An exposed β-strand edge offers backbone hydrogen bonds to almost any extended chain, so a binder that pairs with it must draw its specificity from side chains. The site studied here, on a phage tail protein from Hyphomicrobiales, presented two such edges beside a largely nonpolar helical surface.

The target sequence, possibly one domain of the protein, was: MATKLVAQPLDDILARYGSALEGLGKGKATRVMGRALNYEGQRAFVQVKRALRKQTSIPTAMINRGTKTVKASTKAGGALQFAIVGTGRPLPLKVFGPRQFGAGTKATVWGRRQLFPGAFMGPRPGEIAPRLGGQVFHRDGKSRLPIEMLYGPGIANELVKDESAQSFYEALPRILDRVGKEIATVLRGF

The starting design, a 63-residue minibinder, was: DDDDLEADFKKIKKLASAGLYAYIFVFKDEDREYAFLFIGINSDEEEAKKYIKKIIKEFKKER

The predicted pose of the binder on its target:
Amino acid sequence: MATKLVAQPLDDILARYGSALEGLGKGKATRVMGRALNYEGQRAFVQVKRALRKQTSIPTAMINRGTKTVKASTKAGGALQFAIVGTGRPLPLKVFGPRQFGAGTKATVWGRRQLFPGAFMGPRPGEIAPRLGGQVFHRDGKSRLPIEMLYGPGIANELVKDESAQSFYEALPRILDRVGKEIATVLRGF
Amino acid sequence: DDDDLEADFKKIKKLASAGLYAYIFVFKDEDREYAFLFIGINSDEEEAKKYIKKIIKEFKKER
């Protein structure tokens, strides 16, 4: 299990709004915080999914099925935490539109069309043609066997990388700003 | 009444001085791989781990 902590100084915004939060009382202050987390967390979720698609070329339908959110509570005593959950092992290369050529197999993966030298789609030339799966294989070395299936990105591994992870972290300053907006909303009676 | 006010003040002061925390957990369970991206107010790593374990259990039950 990998753990990564990024602390964002909330006190810069709450120093400005601390008086207002105190005047709201415990229940309304918690509601403000929960609303801020959920509003900006949901926006982050949209950006994370967009980044995943761009960085991986994983089909949008698979990203949608493999990701979800868990919202923060807006009630006193509840969890003031927002989560994005992703699941998925590395996907076989066949998912990424492979086409075989003389020099290997091309597929659209990690955001670009790439050649995988020496890779071939089943069945292998010169062998009995067993059930195809449209899978992409590579031989390890000069031996005819064993062959190994090629894989591209997976949702779980990619969620925590690159622009996906950056989109998630960028929610922190937006949550701080959203607190002020939610205070104003509660003061107007909404 | 004074005790309730002091508790409310401590909570508001703690929220005002607390940081937003982001935690990332990646792990494997049998034939599945999971990632969890958490943002929390006033959360420490051990509280985040407990909450994540609970959510993981619930997520696995849905499948």

The binder's first strand paired with target Lys4 and Val6, and its second ran along target Leu80 to Gly88. Both strands directed side chains at the target helices bearing Val160, Phe168 and Leu172, while the binder's second helix lay against target Lys68 and Val70. Each new design introduced two swaps into the parent sequence, meaning the best design up to that point. All structures and outcomes were computed, with each verdict resting on a predicted interface score and none on an experiment.

## Design 1: positions 18 and 24

Swapping Ala18 to Gly and Ile24 to Pro was predicted to be deleterious. In the first strand, Ile24 had made a backbone hydrogen bond with target Lys4. Proline still touched target Val160 and Tyr169 but lost that bond, plausibly because it has no amide hydrogen. Loop position 18 only grazed the target in either form.

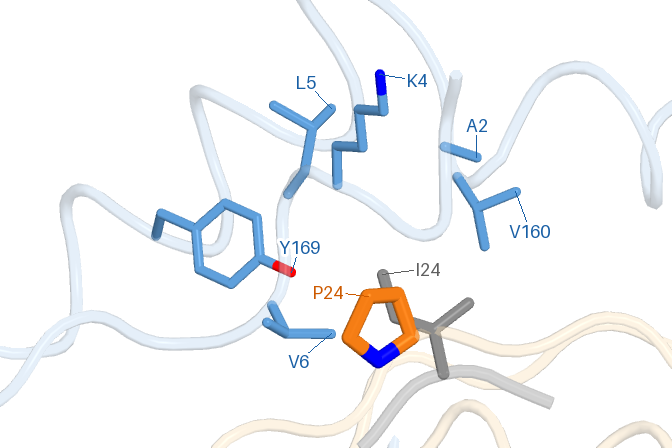
Ile24 to Pro near target Lys4, Val160 and Tyr169, with the old side chain gray, the new one orange and target residues blue. Throughout, dashed lines are the polar contacts of just the one model drawn; the text counts only contacts that most of the models share.

## Design 2: positions 33 and 55

With Glu33 to Phe and Ile55 to Arg, predicted binding was much weaker. Second-strand position 33 kept its contacts with target Thr87 to Arg89, and helical position 55 still met target Val70. Binder Leu20 left target Leu172 and binder Asp31 lost its hydrogen bond to target Arg89, but the contacts did not readily explain so large a decline.

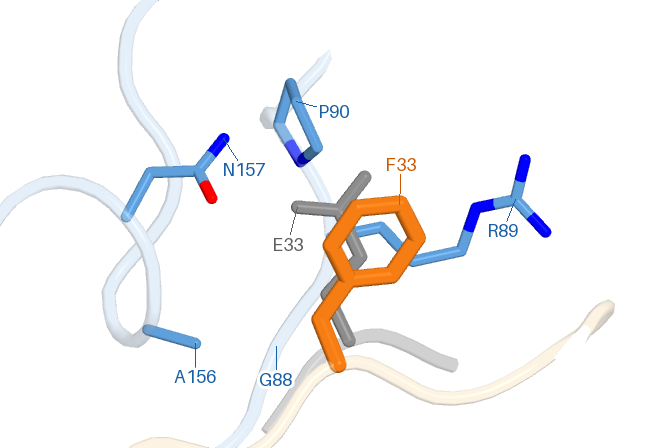
Glu33 to Phe beside target Gly88, Arg89 and Pro90.

## Design 3: positions 12 and 62

Ile12 to Val with Glu62 to Lys was far inferior by the score, and the binder could not be placed reliably. Glu62, in the second helix, had formed a salt bridge with target Lys68, so charge reversal may have introduced repulsion. Ile12, in the first helix, had lacked persistent target contact, although shortening it could have affected the binder's fold.

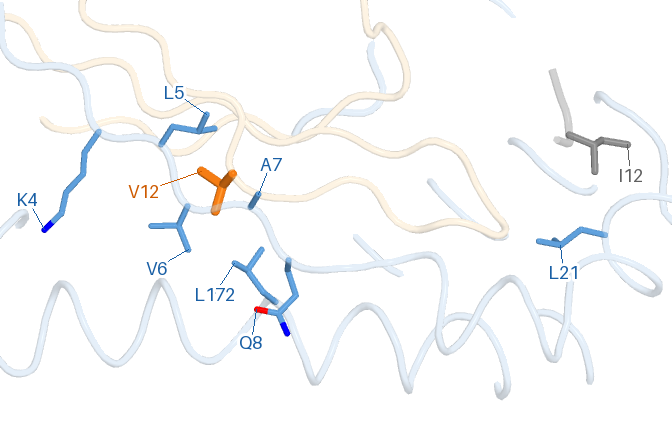
Ile12 to Val, laid onto the parent's pose, near target Leu5 and Ala7.

## Design 4: positions 11 and 41

Lys11 to Ile and Ile41 to Ser were together predicted to be strongly deleterious. Ile41, in the second strand, had rested against target Met33 and Leu37. Serine retained the backbone bond to target Leu80 but gave up both nonpolar contacts, and the binder shifted. Position 11 stayed clear of the target, making lost packing at 41 the likelier cause.

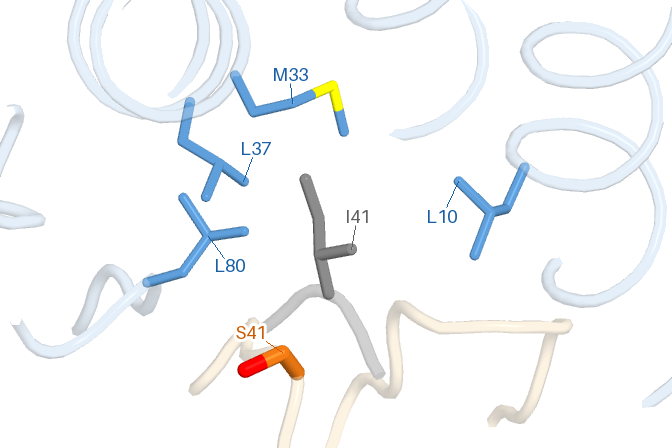
Ile41 to Ser among target Met33, Leu37 and Leu80.

## Design 5: positions 40 and 62

Predicted binding was weaker after Gly40 to Leu and Glu62 to Tyr. Leucine, like glycine, merely brushed target Leu80 and Gln81 from the second strand, while tyrosine replaced the salt bridge to target Lys68 with no lasting contact. The binder's first helix gained packing on target Leu5 and Ala7, but its Leu20 parted from target Leu172 and Ile175.

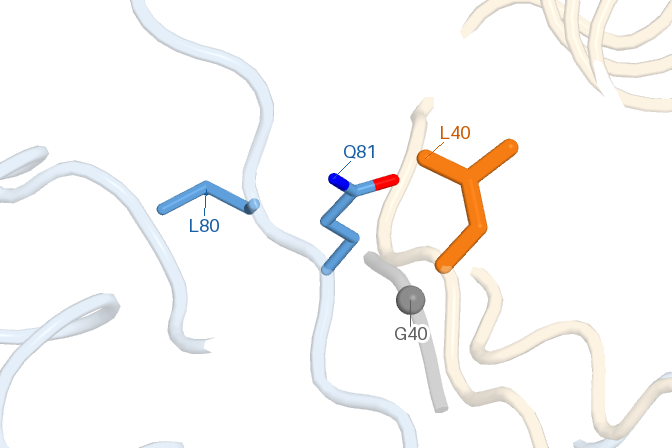
Gly40 to Leu beside target Leu80 and Gln81.

## Design 6: positions 35 and 48

The design carrying Ala35 to Ser and Ala48 to Phe was inferior by the score. Second-strand Ala35 had nestled against target Ala156 and Leu159. Serine added a hydrogen bond to the backbone of the former but lost the latter, suggesting that a hydroxyl suited this nonpolar spot poorly. Helical position 48 remained at the fringe of target Gln81.

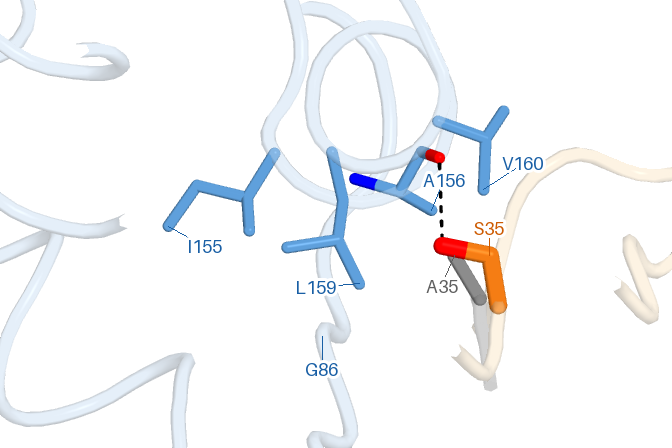
Ala35 to Ser near target Gly86, Ala156 and Leu159.

## Design 7: positions 22 and 35

Combining Ala22 to Val with Ala35 to Pro made predicted binding much weaker. The backbone partner of position 22 changed from target Val6 to Gln8, suggesting a slipped first strand. Pro35 kept the bond to target Gly86 and touched more of the target, but nearby binder Asp31 and Glu33 lost hydrogen bonds to target Arg89 and Thr87, respectively.

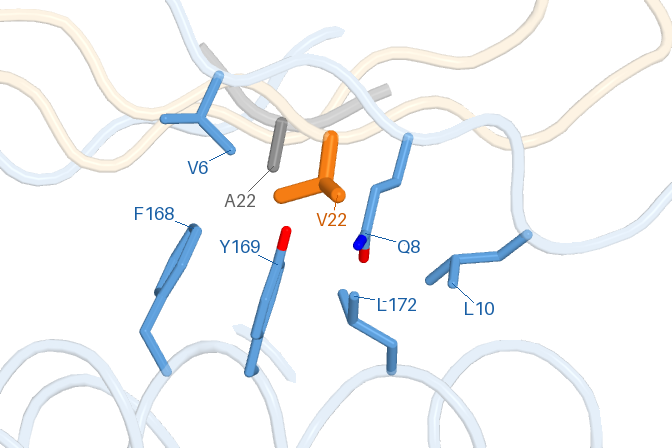
Ala22 to Val among target Val6, Gln8, Phe168 and Leu172.

## Design 8: positions 40 and 43

Gly40 to Leu, now paired with Ser43 to Gln, was predicted to be deleterious. Leu40 settled against target Gln81, and loop position 43 held no consistent contact before or after. These contacts did not explain the result, although glycine's backbone freedom may have mattered in both designs that removed it.

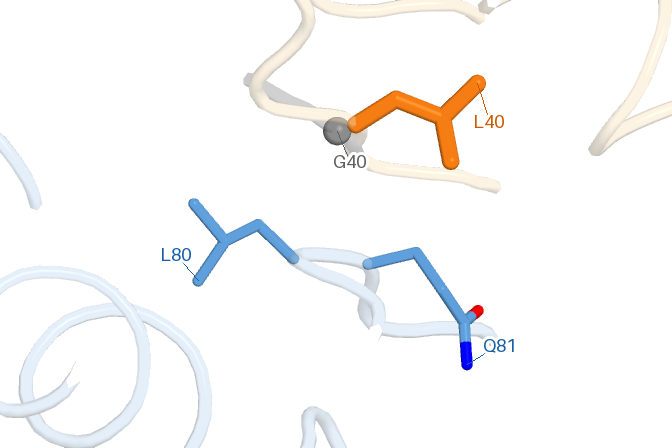
Gly40 to Leu with target Leu80 and Gln81.

## Design 9: positions 37 and 39

Leu37 to Tyr and Ile39 to Thr gave a design far inferior by the score, with no dependable binding geometry. In the parent sequence, these second-strand residues had together covered target Leu159, Phe168, Leu172 and Ile175. Changing their shapes and adding hydroxyls probably spoiled that hydrophobic fit, though the two effects could not be separated.

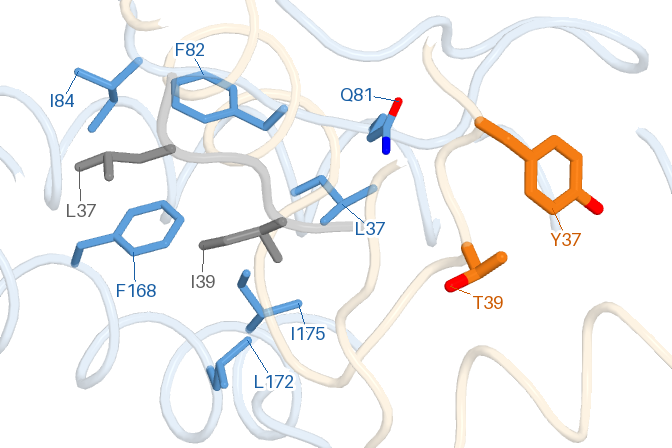
Binder Leu37 to Tyr and Ile39 to Thr, laid onto the parent's pose, near target Phe82, Ile84 and Phe168.

## Design 10: positions 19 and 25

With Gly19 to Trp and Phe25 to Val, both in the first strand, predicted binding was stronger. Trp19 only skimmed target Gln8 to Leu10, and Val25 lost phenylalanine's contact with target Thr3. The benefit may have been indirect: binder Ile12 and Ala16 now met target Ala7 and Pro9, and binder Ala18 gained a backbone bond with target Leu10, although the salt bridge to target Lys68 disappeared. Both swaps entered the parent sequence, the first to do so.

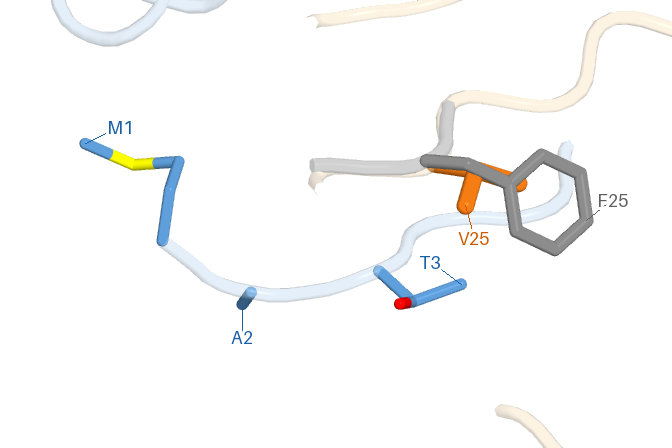
Phe25 to Val beside target Met1, Ala2 and Thr3.

## Design 11: positions 20 and 38

Leu20 to Met with Phe38 to Gln was predicted to be strongly deleterious. Methionine still reached target Leu172 and Leu176 but lost target Ile175 and the backbone bond with target Gln8. In the second strand, Gln38 traded packing on target Gln81 and Ala83 for a hydrogen bond to Gln81. Either loss could have contributed.

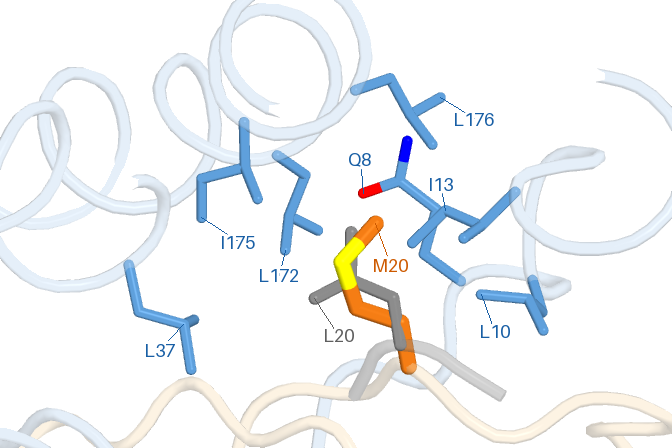
Leu20 to Met among target Gln8, Leu172, Ile175 and Leu176.

## Design 12: positions 38 and 39

Swapping Phe38 to Thr and Ile39 to Tyr weakened predicted binding. Thr38 kept target Ala83 but not Gln81, whereas Tyr39 spread onto target Ala44, Ala171 and Leu172 and hydrogen-bonded to the backbone of target Phe168. The first strand took new backbone partners, so the extra bulk may have displaced it.

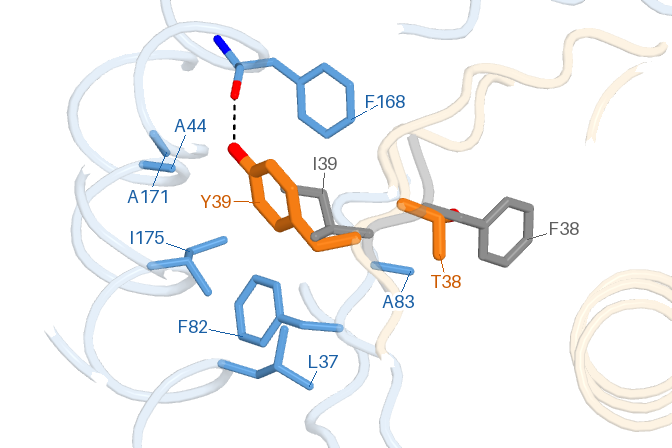
Phe38 to Thr and Ile39 to Tyr near target Ala44, Ala83 and Phe168.

## Design 13: positions 16 and 38

Ala16 to Gln with Phe38 to His proved far inferior by the score. Loop residue 16 lost its seat on target Pro9 and scarcely reached target Asp12. Histidine touched and hydrogen-bonded to target Gln81 but left Ala83, so both swaps sacrificed nonpolar contacts, a possible source of the decline.

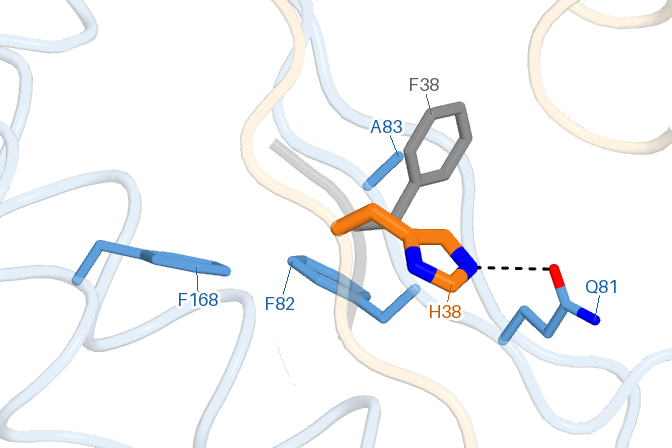
Phe38 to His beside target Gln81 and Ala83.

## Design 14: positions 38 and 55

After Phe38 to Leu and Ile55 to His, predicted binding was far weaker. Leucine retained target Gln81 but not Ala83, and His55 largely withdrew from target Val70. Thinner packing over the target's sheet was a plausible cause.

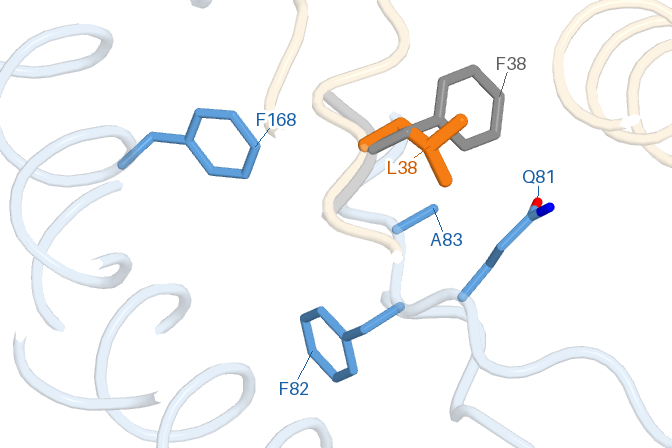
Phe38 to Leu near target Gln81, Phe82 and Ala83.

## Design 15: positions 22 and 38

The pair Ala22 to Ile and Phe38 to Tyr was predicted to be highly deleterious. The binder shifted, and position 22 lost target Phe168, Tyr169 and the backbone bond with Val6, keeping only Leu172. As with valine, branching next to the backbone may have disturbed strand pairing. Tyr38 hydrogen-bonded to target Gln81 but no longer met Ala83.

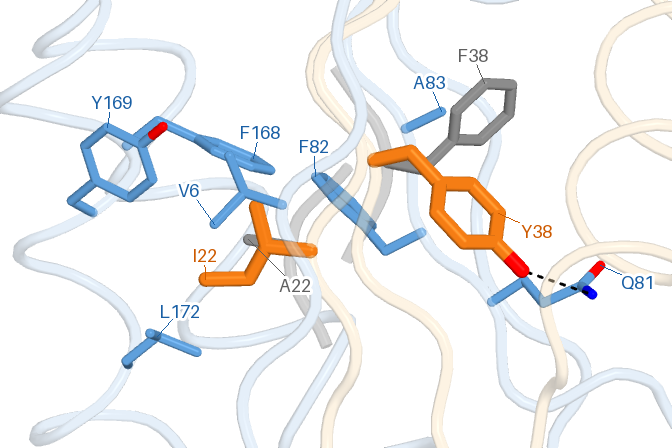
Ala22 to Ile and Phe38 to Tyr with target Val6, Gln81, Ala83 and Leu172.

## Design 16: positions 20 and 22

Leu20 to Ile with Ala22 to Gln was superior by the score. Ile20 preserved leucine's contacts and added packing on target Gln8 and Leu10. Gln22 likewise kept alanine's contacts while adding hydrogen bonds to the backbone of target Phe168 and Tyr169. Being unbranched at the β-carbon, it could perhaps reach that helix without disturbing the strand. Neither swap was tested alone, and both joined the parent sequence.

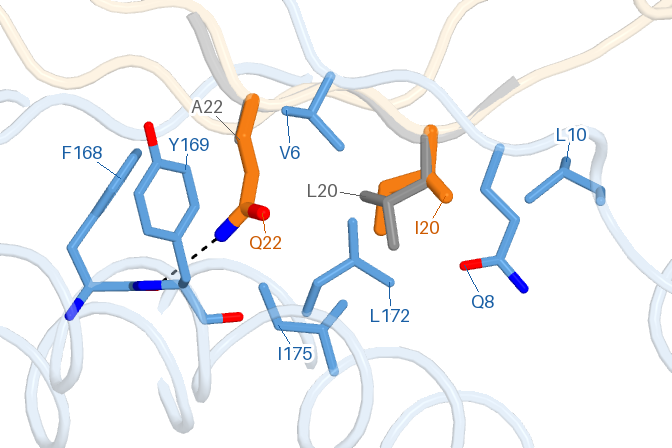
Leu20 to Ile and Ala22 to Gln among target Gln8, Leu10, Phe168 and Tyr169.

## Design 17: positions 17 and 39

Ser17 to Gly with Ile39 to Phe was predicted to be deleterious. Phe39 gained packing on target Ala44, Phe82 and Ala171 but lost target Leu37. Loop position 17 remained off the target, although neighbouring Ala16 lost target Pro9. A poorly fitting ring or a looser loop could have been responsible.

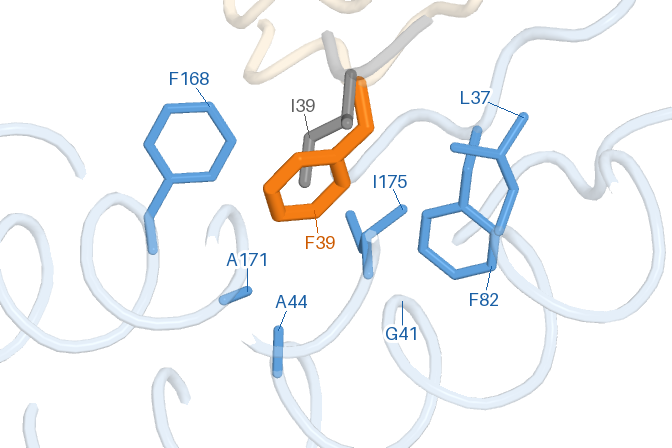
Ile39 to Phe among target Leu37, Ala44, Phe82 and Phe168.

## Design 18: positions 33 and 39

Glu33 to Phe together with Ile39 to Phe left predicted binding much weaker. The binder adopted a different pose, in which its second strand exchanged backbone partners at target Gly88 and Phe82 for target Leu10, Thr3 and Lys4. Phe33 lay against target Leu14, Leu21 and Met33, suggesting that added hydrophobic surface encouraged a competing arrangement. Neither swap was kept.

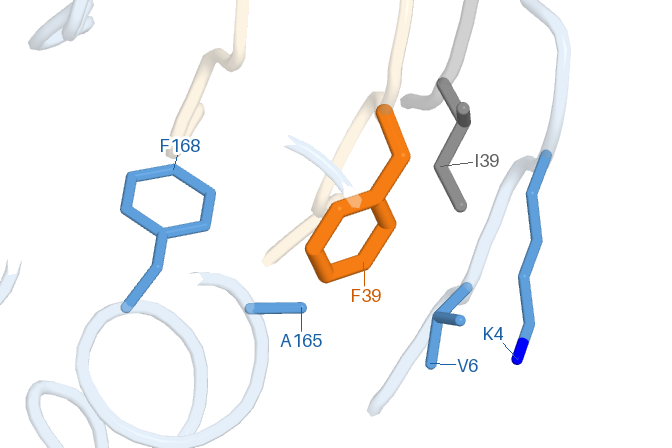
Ile39 to Phe, with the parent laid onto the new pose, near target Lys4, Ala165 and Phe168.

## What the predictions favored

Design 16 was the best overall and far superior to the start by the score. It carried Gly19 to Trp, Leu20 to Ile, Ala22 to Gln and Phe25 to Val.

Its sequence was: DDDDLEADFKKIKKLASAWIYQYIVVFKDEDREYAFLFIGINSDEEEAKKYIKKIIKEFKKER

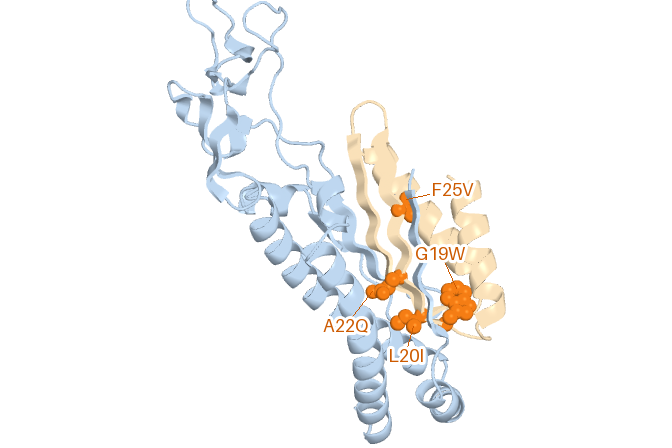
The final complex, with the target pale blue, the binder pale orange and side chains that differ from the start as orange spheres.

The predictions favored a binder that paired with both target edges, from Ala2 to Leu10 and from Leu80 to Gly88. Because swaps came in pairs, preferences at single positions remained inferences. In the binder's first strand, the favored pattern was a branched aliphatic residue at 20, glutamine or alanine at 22 and isoleucine at 24, with Trp19 and Val25 beneficial as a pair. In the second, it was Glu33, a small nonpolar residue at 35, aliphatic side chains at 37, 39 and 41 against the target helices, and glycine at 40. Binder Phe38, spanning target Gln81 and Ala83, and binder Ile55, on target Val70, covered the sheet.

The predictions disfavored proline in the pairing strands, β-branching at 22, polar replacements for packed nonpolar residues, aromatic rings at 33 or 39, and every replacement tried for Phe38 or Glu62. Additional contacts were favored only where the existing strand pairing and most of the hydrophobic packing survived.